# Designing a three-helix-sized minibinder against a bacterial acetyltransferase: a residue-by-residue review

Ile12 was the residue to look at first. It is a greasy side chain on a helix of the target, and in the starting design four binder residues touched it: Leu19, Met22, Leu26 and Phe51. Around it lay a mixed surface. Leu13, Leu15, Val39 and Ala40 offered more nonpolar contact, Asp16, Glu23 and Glu24 carried negative charge, and Lys19, Arg43 and Lys44 carried positive charge.

The target was a GCN5-related N-acetyltransferase from Bacillota, and the sequence may be one domain of it. Enzymes of this family move an acetyl group from acetyl-coenzyme A onto an acceptor molecule.

Target sequence: MIIREIREDDAILFLDLQKTIEEETQFMLLESGERETAVAEKRKLIRAVLNRDNQTVFVVENNDGRLVGYLRALGGEYEKSRHTAYITMGVLQEFTGQGLGTRLLETLDEWAQHNGIHRLELIVMQPNKAAIGLYEKMGYEIEGTKRDSLFIDGVYVDEYYMGKLLPKS

The binder was a 69-residue minibinder that met the target mainly through two helices, here called helix 1 and helix 2, with a loop between them.

Starting binder sequence: NRMKRRMIKRNKGIMAKLLAFMKKLLKMLDKIPDDNDPEWIRLNAILEEAFSEFQFYHRQVRKLEKELQ

This is the structural model for those sequences.
Amino acid sequence: MIIREIREDDAILFLDLQKTIEEETQFMLLESGERETAVAEKRKLIRAVLNRDNQTVFVVENNDGRLVGYLRALGGEYEKSRHTAYITMGVLQEFTGQGLGTRLLETLDEWAQHNGIHRLELIVMQPNKAAIGLYEKMGYEIEGTKRDSLFIDGVYVDEYYMGKLLPKS
Amino acid sequence: NRMKRRMIKRNKGIMAKLLAFMKKLLKMLDKIPDDNDPEWIRLNAILEEAFSEFQFYHRQVRKLEKELQ
């Protein structure tokens, strides 16, 4: 398996990957089937992400050419916030427990240091203990609780704001 | 189960053919700069049908793989 930056030609497999992860777990924001993005639109979105130097997407490519995981880093839009990146990550259930989340976050850290990112941030569902544990292991800290921000299977669910400051060179 | 493994292999073959077809459609769309062009709209509709079929076979493969575990 290799971790690499996404390309526009990944649009089909990347869209399928995102939709598949959303079907597998309740820990992604979108419900199964909620993602309505068309393939041609996804390719344009990938192009737009890659057009800014403070954002990217990493994908995990299996030996058979499948995409099995990803990490998206979206950089702050304005001059005062361009040193920040907001993180979304997902791995197919079949491939969890193999250290891919750690490898993706390590790849992110390397990229962030070379691209002027000082702060990494994310939001994670409170019941997602595995993801929270991974982020804490990688140096992320809980910075706040977004109370009752989601409604899942008849219950209100909290989210955590988590952040990490990268060392200056 | 050998029958399930044969079905997985067949469905993955169909997915590979659909993927190649969709990649070709995307290249054809690149040659049409206006997405309001009737030909762009027609090709994009074919692309979306192919993607729906790709997802269907992918779900079948995932179902069969889960049954083998």

Helix 1 supplied Leu19, Met22, Leu26 and Asp30, the last in a salt bridge with target Arg43. The loop supplied Asp35. Helix 2 carried the rest, from Trp40 on target Ala40 to Arg62 beside target Glu23 and Glu24.

Structures and binding changes alike were computed by a model; none of them was measured. Below, "the incumbent" means the best design so far, and each mutant was built from it.

## 1. D35E

The first mutant carried one substitution, D35E, in the loop. Its affinity was predicted to stay about level with the incumbent's. Asp35 had formed a salt bridge with target Lys44, and Glu35 formed the same one. Elsewhere, the hydrogen bond from the backbone of Leu26 to target Arg43 was lost. The likely reason for so small a change is that the acidic charge facing Lys44 was kept. The incumbent stayed as it was.

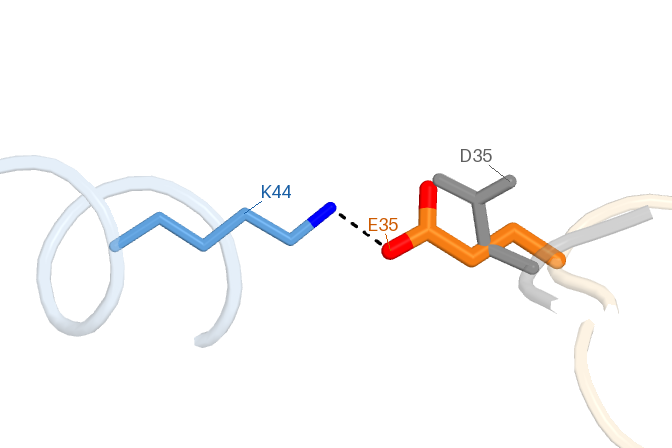
Close-up of D35E beside target Lys44, with the old side chain in gray, the new one in orange and the target residue in blue. Here and below, any dashes link polar atoms that lie close in one sampled model; only those that persist from model to model count as bonds in the text.

## 2. R62N

This mutant replaced an arginine near the far end of helix 2 with asparagine, R62N. The substitution likely made a looser binder than the incumbent, by a plain margin. Arg62 had packed against target Thr20 and Glu24 and formed salt bridges with Glu23 and Glu24. Asn62 only grazed Thr20 and Arg66 of the target. Asparagine is shorter and has no charge, so the loss probably reflects the missing attraction to the two glutamates. The incumbent was kept.

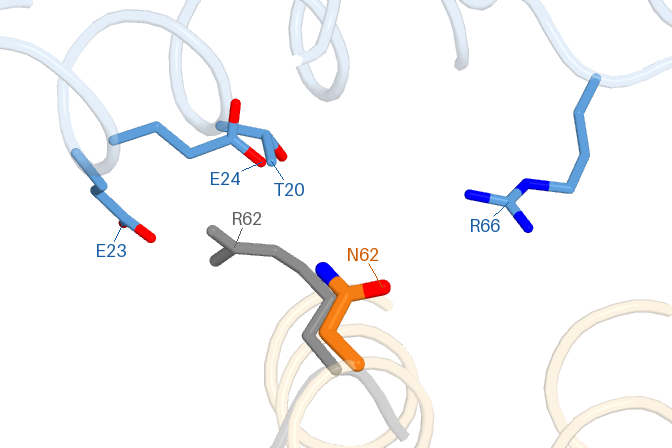
Close-up of R62N with target residues Thr20, Glu23, Glu24 and Arg66.

## 3. E48K

Here the substitution was E48K, a reversal of charge in the middle of helix 2. Predicted binding strength seemed about level with the incumbent's. The side chain of Glu48 had packed on target Ala38 and hydrogen-bonded to the backbone of Val39. Lys48 kept the packing on Ala38 but not the hydrogen bond. The inference is that this hydrogen bond contributed little by itself, or that something else made up for it. The incumbent did not change.

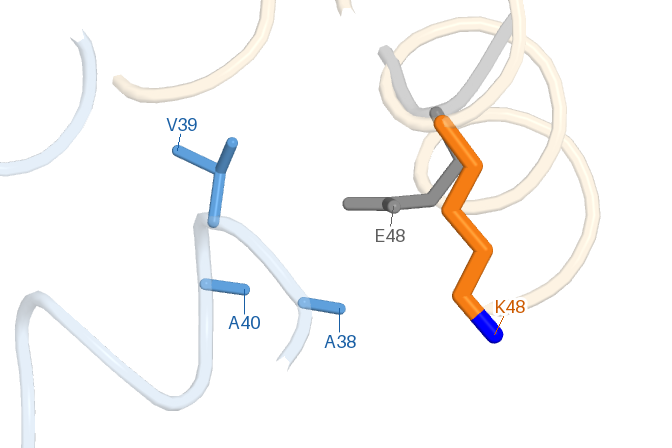
Close-up of E48K with target residues Ala38, Val39 and Ala40.

## 4. L47R with E48D

Two neighbors on helix 2 changed together, L47R and E48D. With both applied, binding was predicted to go down a long way. In the incumbent, Leu47 packed on target Val39, while Glu48 packed on Ala38 and hydrogen-bonded to the backbone of Val39. The model could not place this mutant reliably, so its new contacts cannot be read. Putting a charged arginine where leucine met a nonpolar valine is a plausible cause, but the pair was not separated. The incumbent stood.

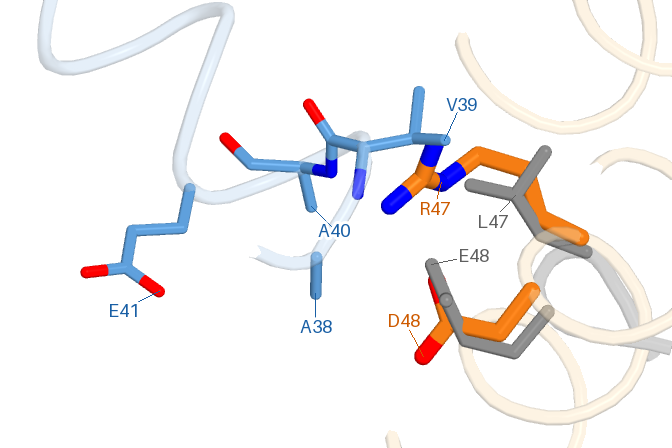
Close-up of L47R and E48D laid onto the earlier design's pose, with target residues Ala38, Val39, Ala40 and Glu41.

## 5. D30E with F54Q

This mutant joined D30E on helix 1 to F54Q on helix 2. For binding to the target, the pair was predicted to be severely harmful. Asp30 had bridged to target Arg43; Glu30 bridged to both Arg43 and Arg47 but also came close to Glu8, a like charge. Phe54 had packed on target Leu13 and Asp16, whereas Gln54 only brushed Leu13. The whole pose shifted, and two other contacts disappeared: Leu26 on Arg43, and the salt bridge from Asp35 to Lys44. Swapping an aromatic ring for a polar side chain beside Leu13 may have contributed, though the shares of the two substitutions are unknown. Neither was carried forward.

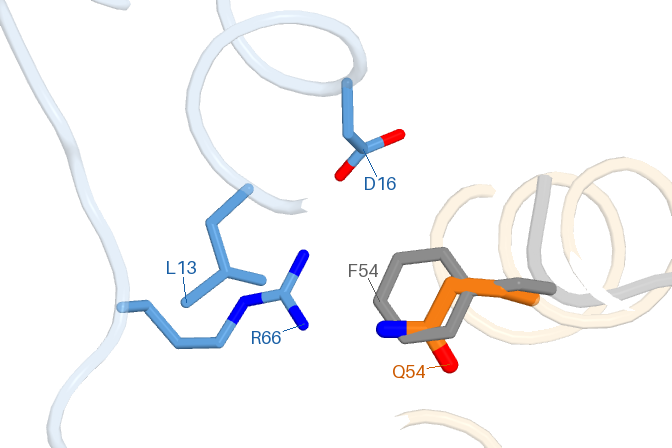
Close-up of F54Q with target residues Leu13, Asp16 and Arg66.

## 6. K23L with D35E

K23L on helix 1 was tried together with D35E, the loop substitution seen in the first mutant. What happened to predicted binding was that it stayed put, near enough. Lys23 had lightly touched target Asp9 and Ile12, and Leu23 packed properly on Ile12. Glu35 kept the salt bridge with Lys44. Ile12 already had several nonpolar partners, which may be why one more added nothing visible. The incumbent was retained, with Lys23 and Asp35 in place.

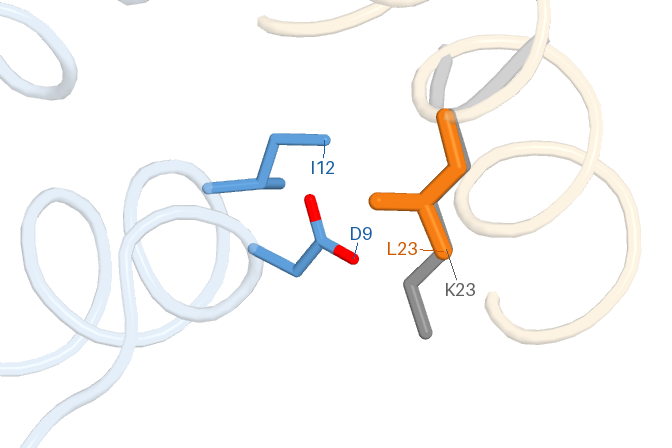
Close-up of K23L with target residues Asp9 and Ile12.

## 7. L26K with D35E

The next mutant paired L26K, on the face of helix 1 that met the target, with D35E. Its affinity probably sank far below the incumbent's. Leu26 had packed on target Ile12, Val39 and Arg43, and its backbone had hydrogen-bonded to Arg43. Asp35 had bridged to Lys44. No trustworthy placement came out for the mutant, so neither new side chain can be assigned contacts. Since D35E alone had left the prediction about level, the damage probably came mostly from L26K, which put a positive charge among nonpolar side chains and next to an arginine. The incumbent remained.

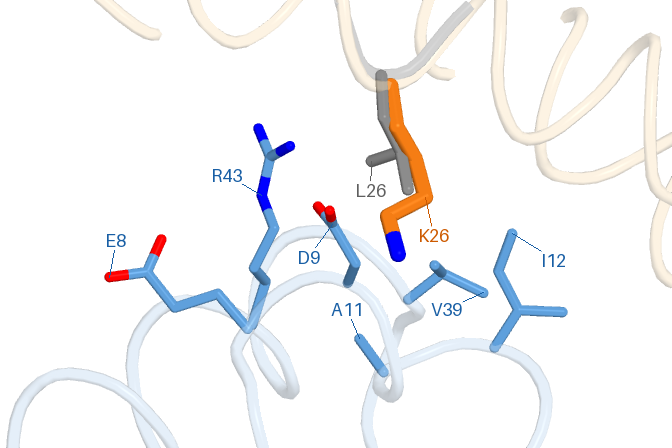
Close-up of L26K laid onto the earlier design's pose, with target residues Glu8, Asp9, Ala11, Ile12, Val39 and Arg43.

## 8. L19I with F51N

L19I on helix 1 and F51N on helix 2 were made together. The pair likely gave a much looser binder than the incumbent. Leu19 had packed on target Ile12 and Leu13, and Ile19 merely skimmed them. Phe51 had packed on Ile12, Leu15, Asp16, Lys19 and Val39; Asn51 kept only Val39. Some contacts appeared in exchange: binder Gln55 hydrogen-bonded to Lys19, and His58 packed on Asp16. Phe54 lost its packing on Leu13, and binder Glu65 no longer sat near the like-charged Glu94. The shrinkage of nonpolar contact probably outweighed the gains, but the two substitutions cannot be ranked. The incumbent held.

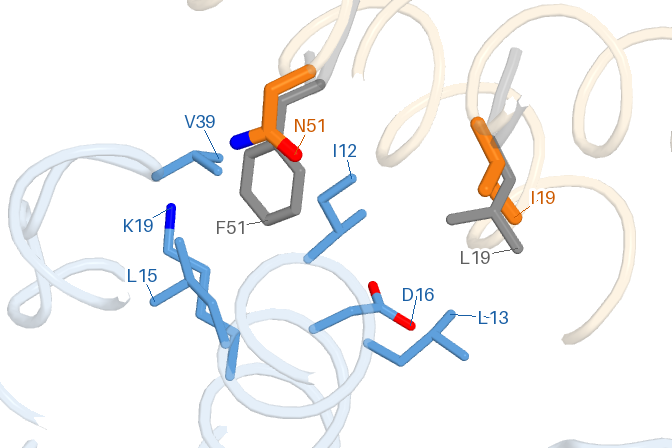
Close-up of L19I and F51N with target residues Ile12, Leu13, Leu15, Asp16, Lys19 and Val39.

## 9. N44M

A single substitution, N44M, was made on helix 2. Binding strength seemed, by prediction, far lower than the incumbent's. Asn44 had only lightly touched target Ala40, and Met44 packed on it. The salt bridge between binder Asp35 and target Lys44 was lost. On paper this traded one modest contact for another, and the contacts do not explain so large a drop. The incumbent kept its asparagine.

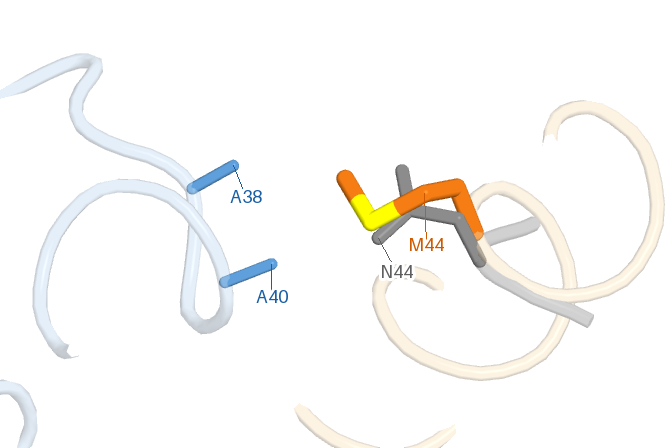
Close-up of N44M with target residues Ala38 and Ala40.

## 10. D30W with F54K

Positions 30 and 54 were changed together again, this time as D30W and F54K. With both in the binder, binding was predicted to go down sharply. Asp30 had bridged to target Arg43, and Phe54 had packed on Leu13 and Asp16. The mutant's pose was too uncertain to show what Trp30 and Lys54 did. Tryptophan cannot replace the acidic charge facing Arg43, and lysine is a poor match for Leu13, so either change could have hurt. The incumbent was unchanged.

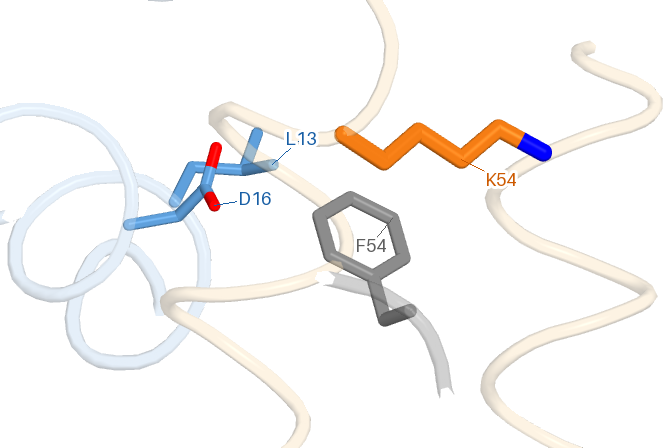
Close-up of F54K laid onto the earlier design's pose, with target residues Leu13 and Asp16.

## 11. M22K

This mutant had one substitution, M22K, on helix 1. For binding to the target, it was predicted to be strongly harmful. Met22 had packed on target Ile12. With lysine there, the model lost confidence in how the binder sat, so no new contact can be described. Because nothing else was altered, the predicted loss belongs to this position, and the likely reason is a charged side chain set against nonpolar Ile12. Met22 stayed.

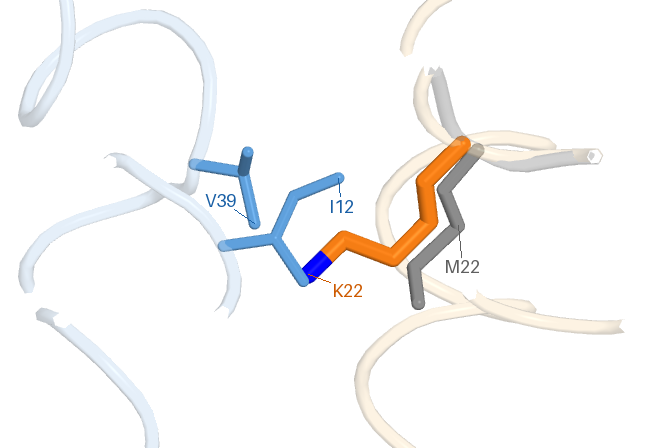
Close-up of M22K laid onto the earlier design's pose, with target residues Ile12 and Val39.

## 12. Q55R

On helix 2, Q55R replaced a neutral polar side chain with a positively charged one. What happened to predicted binding was that it went up, by a plain margin. Gln55 had barely reached target Asp16 and Lys19. Arg55 packed on both, formed salt bridges with Asp16 and Glu23, and hydrogen-bonded to Thr20 and to the backbone of Asp16. The gain plausibly came from placing a positive charge between two acidic residues, despite Lys19 nearby. Q55R was carried forward, and the mutants that follow contain Arg55.

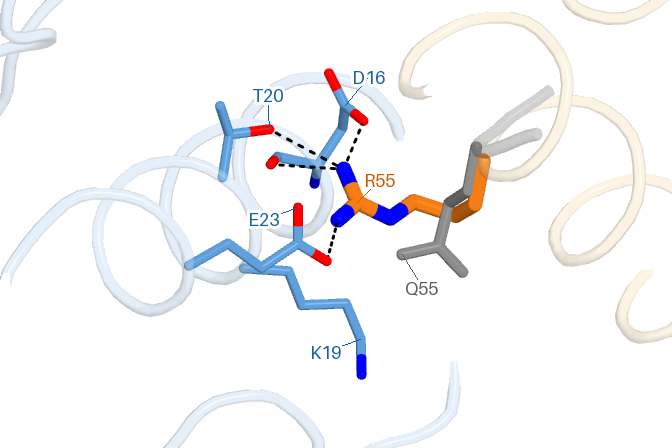
Close-up of Q55R with target residues Asp16, Lys19, Thr20 and Glu23.

## 13. L26K with E48Q

Built on the Arg55 design, this mutant combined L26K on helix 1 with E48Q on helix 2. Its affinity probably fell far below the new incumbent's. Leu26 again had its packing on target Ile12, Val39 and Arg43 and its backbone hydrogen bond to Arg43 to lose. Glu48 had packed on Ala38 and hydrogen-bonded to the backbone of Val39. The model again failed to settle on a dependable pose. L26K had now accompanied two large predicted losses with different partners, which fits lysine being unsuited to this nonpolar spot, although E48Q was not tested alone. The incumbent kept Leu26 and Glu48.

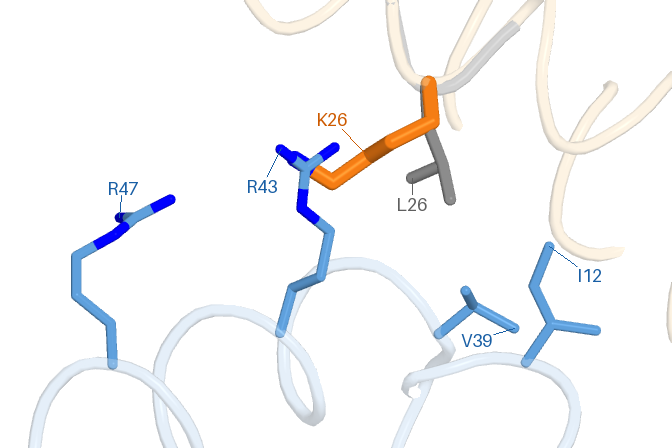
Close-up of L26K laid onto the earlier design's pose, with target residues Ile12, Val39, Arg43 and Arg47.

## 14. L29M with I41Q

L29M on helix 1 and I41Q on helix 2 were introduced together. The pair likely made a tighter binder than the incumbent, again by a plain margin. Neither Leu29 nor Ile41 had a lasting contact with the target. Met29 lightly touched target Ala40, and Gln41 still had no steady contact. One faint touch is too little to explain the improvement, and nothing shows which substitution mattered. Both were carried forward alongside Arg55.

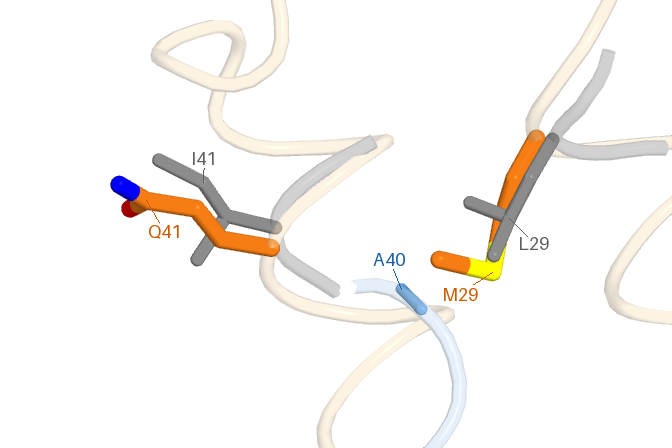
Close-up of L29M and I41Q with target residue Ala40.

## 15. D35T

The loop position was revisited with D35T. Predicted binding strength seemed about level with the incumbent's. Asp35 had bridged to target Lys44; uncharged Thr35 made no steady contact at all. Together with the earlier D35E result, this suggests that the Lys44 bridge was worth little to the prediction. It also makes the loss of that bridge an unlikely explanation for the N44M result. Asp35 was kept.

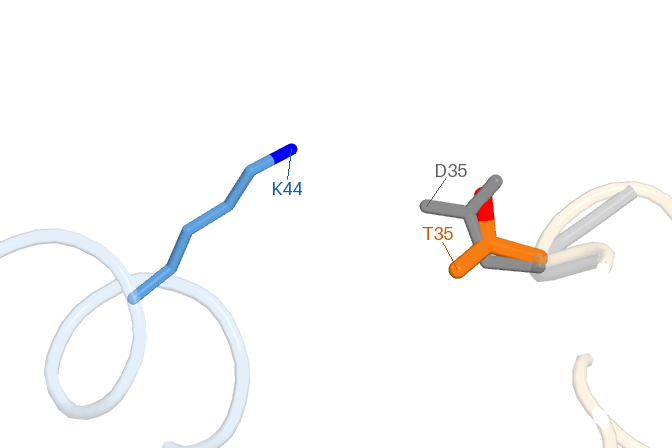
Close-up of D35T with target residue Lys44.

## 16. L47W with F51A

Two nonpolar positions on helix 2 changed at once, L47W and F51A. With both applied, binding was predicted to drop steeply. Leu47 had packed on target Val39, and Phe51 on Ile12, Leu15, Asp16, Lys19 and Val39. The mutant had no pose firm enough to interpret. Alanine is far smaller than phenylalanine and could not have filled the same space, while tryptophan may have been too bulky at 47; the two effects remain tangled. The incumbent was kept.

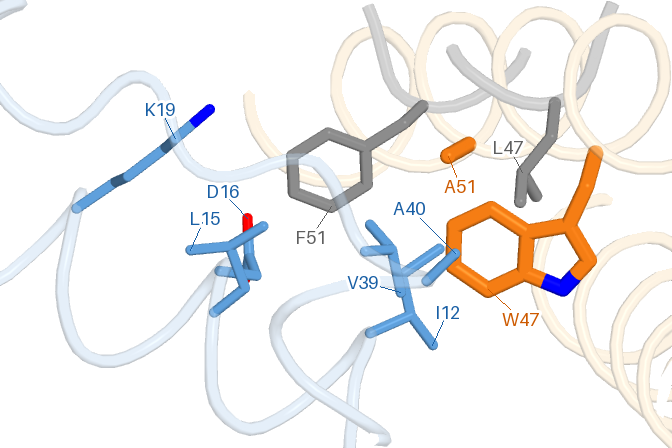
Close-up of L47W and F51A with target residues Ile12, Leu15, Asp16, Lys19, Val39 and Ala40.

## 17. F51L with R55T

This mutant combined F51L with R55T, both on helix 2. For binding to the target, the pair was predicted to be very damaging. Phe51 had packed broadly on five target residues, and Leu51 only grazed four of them: Ile12, Leu15, Lys19 and Val39. Arg55 had held Asp16, Lys19, Thr20 and Glu23, while Thr55 kept just a hydrogen bond to Asp16. Lost aromatic bulk and lost positive charge are both reasonable causes, and the pair does not divide them. Phe51 and Arg55 stayed.

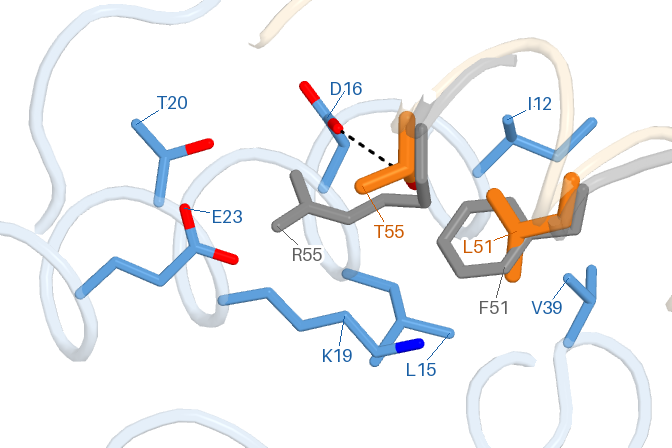
Close-up of F51L and R55T with target residues Ile12, Leu15, Asp16, Lys19, Thr20, Glu23 and Val39.

## The best design and what this target wants

The best design overall was the starting binder with Q55R, L29M and I41Q. It was predicted to bind far better than the start, with a confidently modelled interface.

Final binder sequence: NRMKRRMIKRNKGIMAKLLAFMKKLLKMMDKIPDDNDPEWQRLNAILEEAFSEFRFYHRQVRKLEKELQ

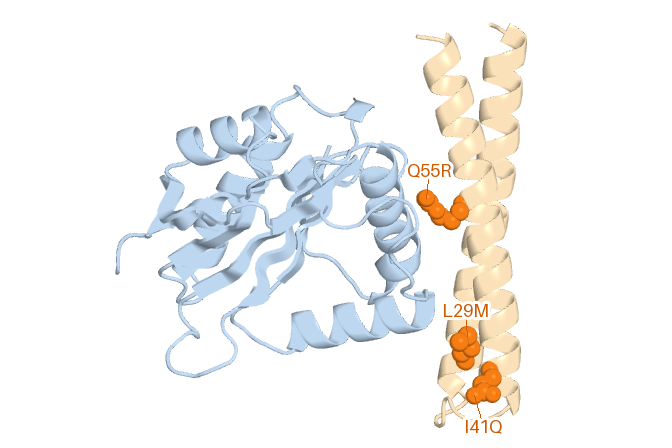
The whole final complex, with the target in pale blue, the binder in pale orange and the side chains that differ from the start as orange spheres.

The predictions favored a nonpolar core around target Ile12. Position 22 gave the cleanest evidence: methionine suited it and lysine did not. Position 26 favored leucine over lysine with nearly the same clarity. Positions 19, 47, 51 and 54 probably also need nonpolar side chains, with a large aromatic one at 51, but each was altered only alongside another position, so those lessons are less certain.

Beside that core, target Asp16, Glu23 and Glu24 favored positive charge. Arginine at 55 was the one contact-making change with a clear predicted gain, and arginine at 62 was better than asparagine. Asp30, facing Arg43, is sensible to keep, though its own worth was never isolated.

Some positions were forgiving. Position 35 accepted aspartate, glutamate or threonine, position 48 accepted lysine, and leucine at 23 brought no benefit. L29M with I41Q is worth keeping as a pair until the two are separated.

What the predictions warned against most clearly was lysine pressed onto Ile12. They also disfavored methionine at 44, for reasons the contacts left open: an added contact did not guarantee a better binder.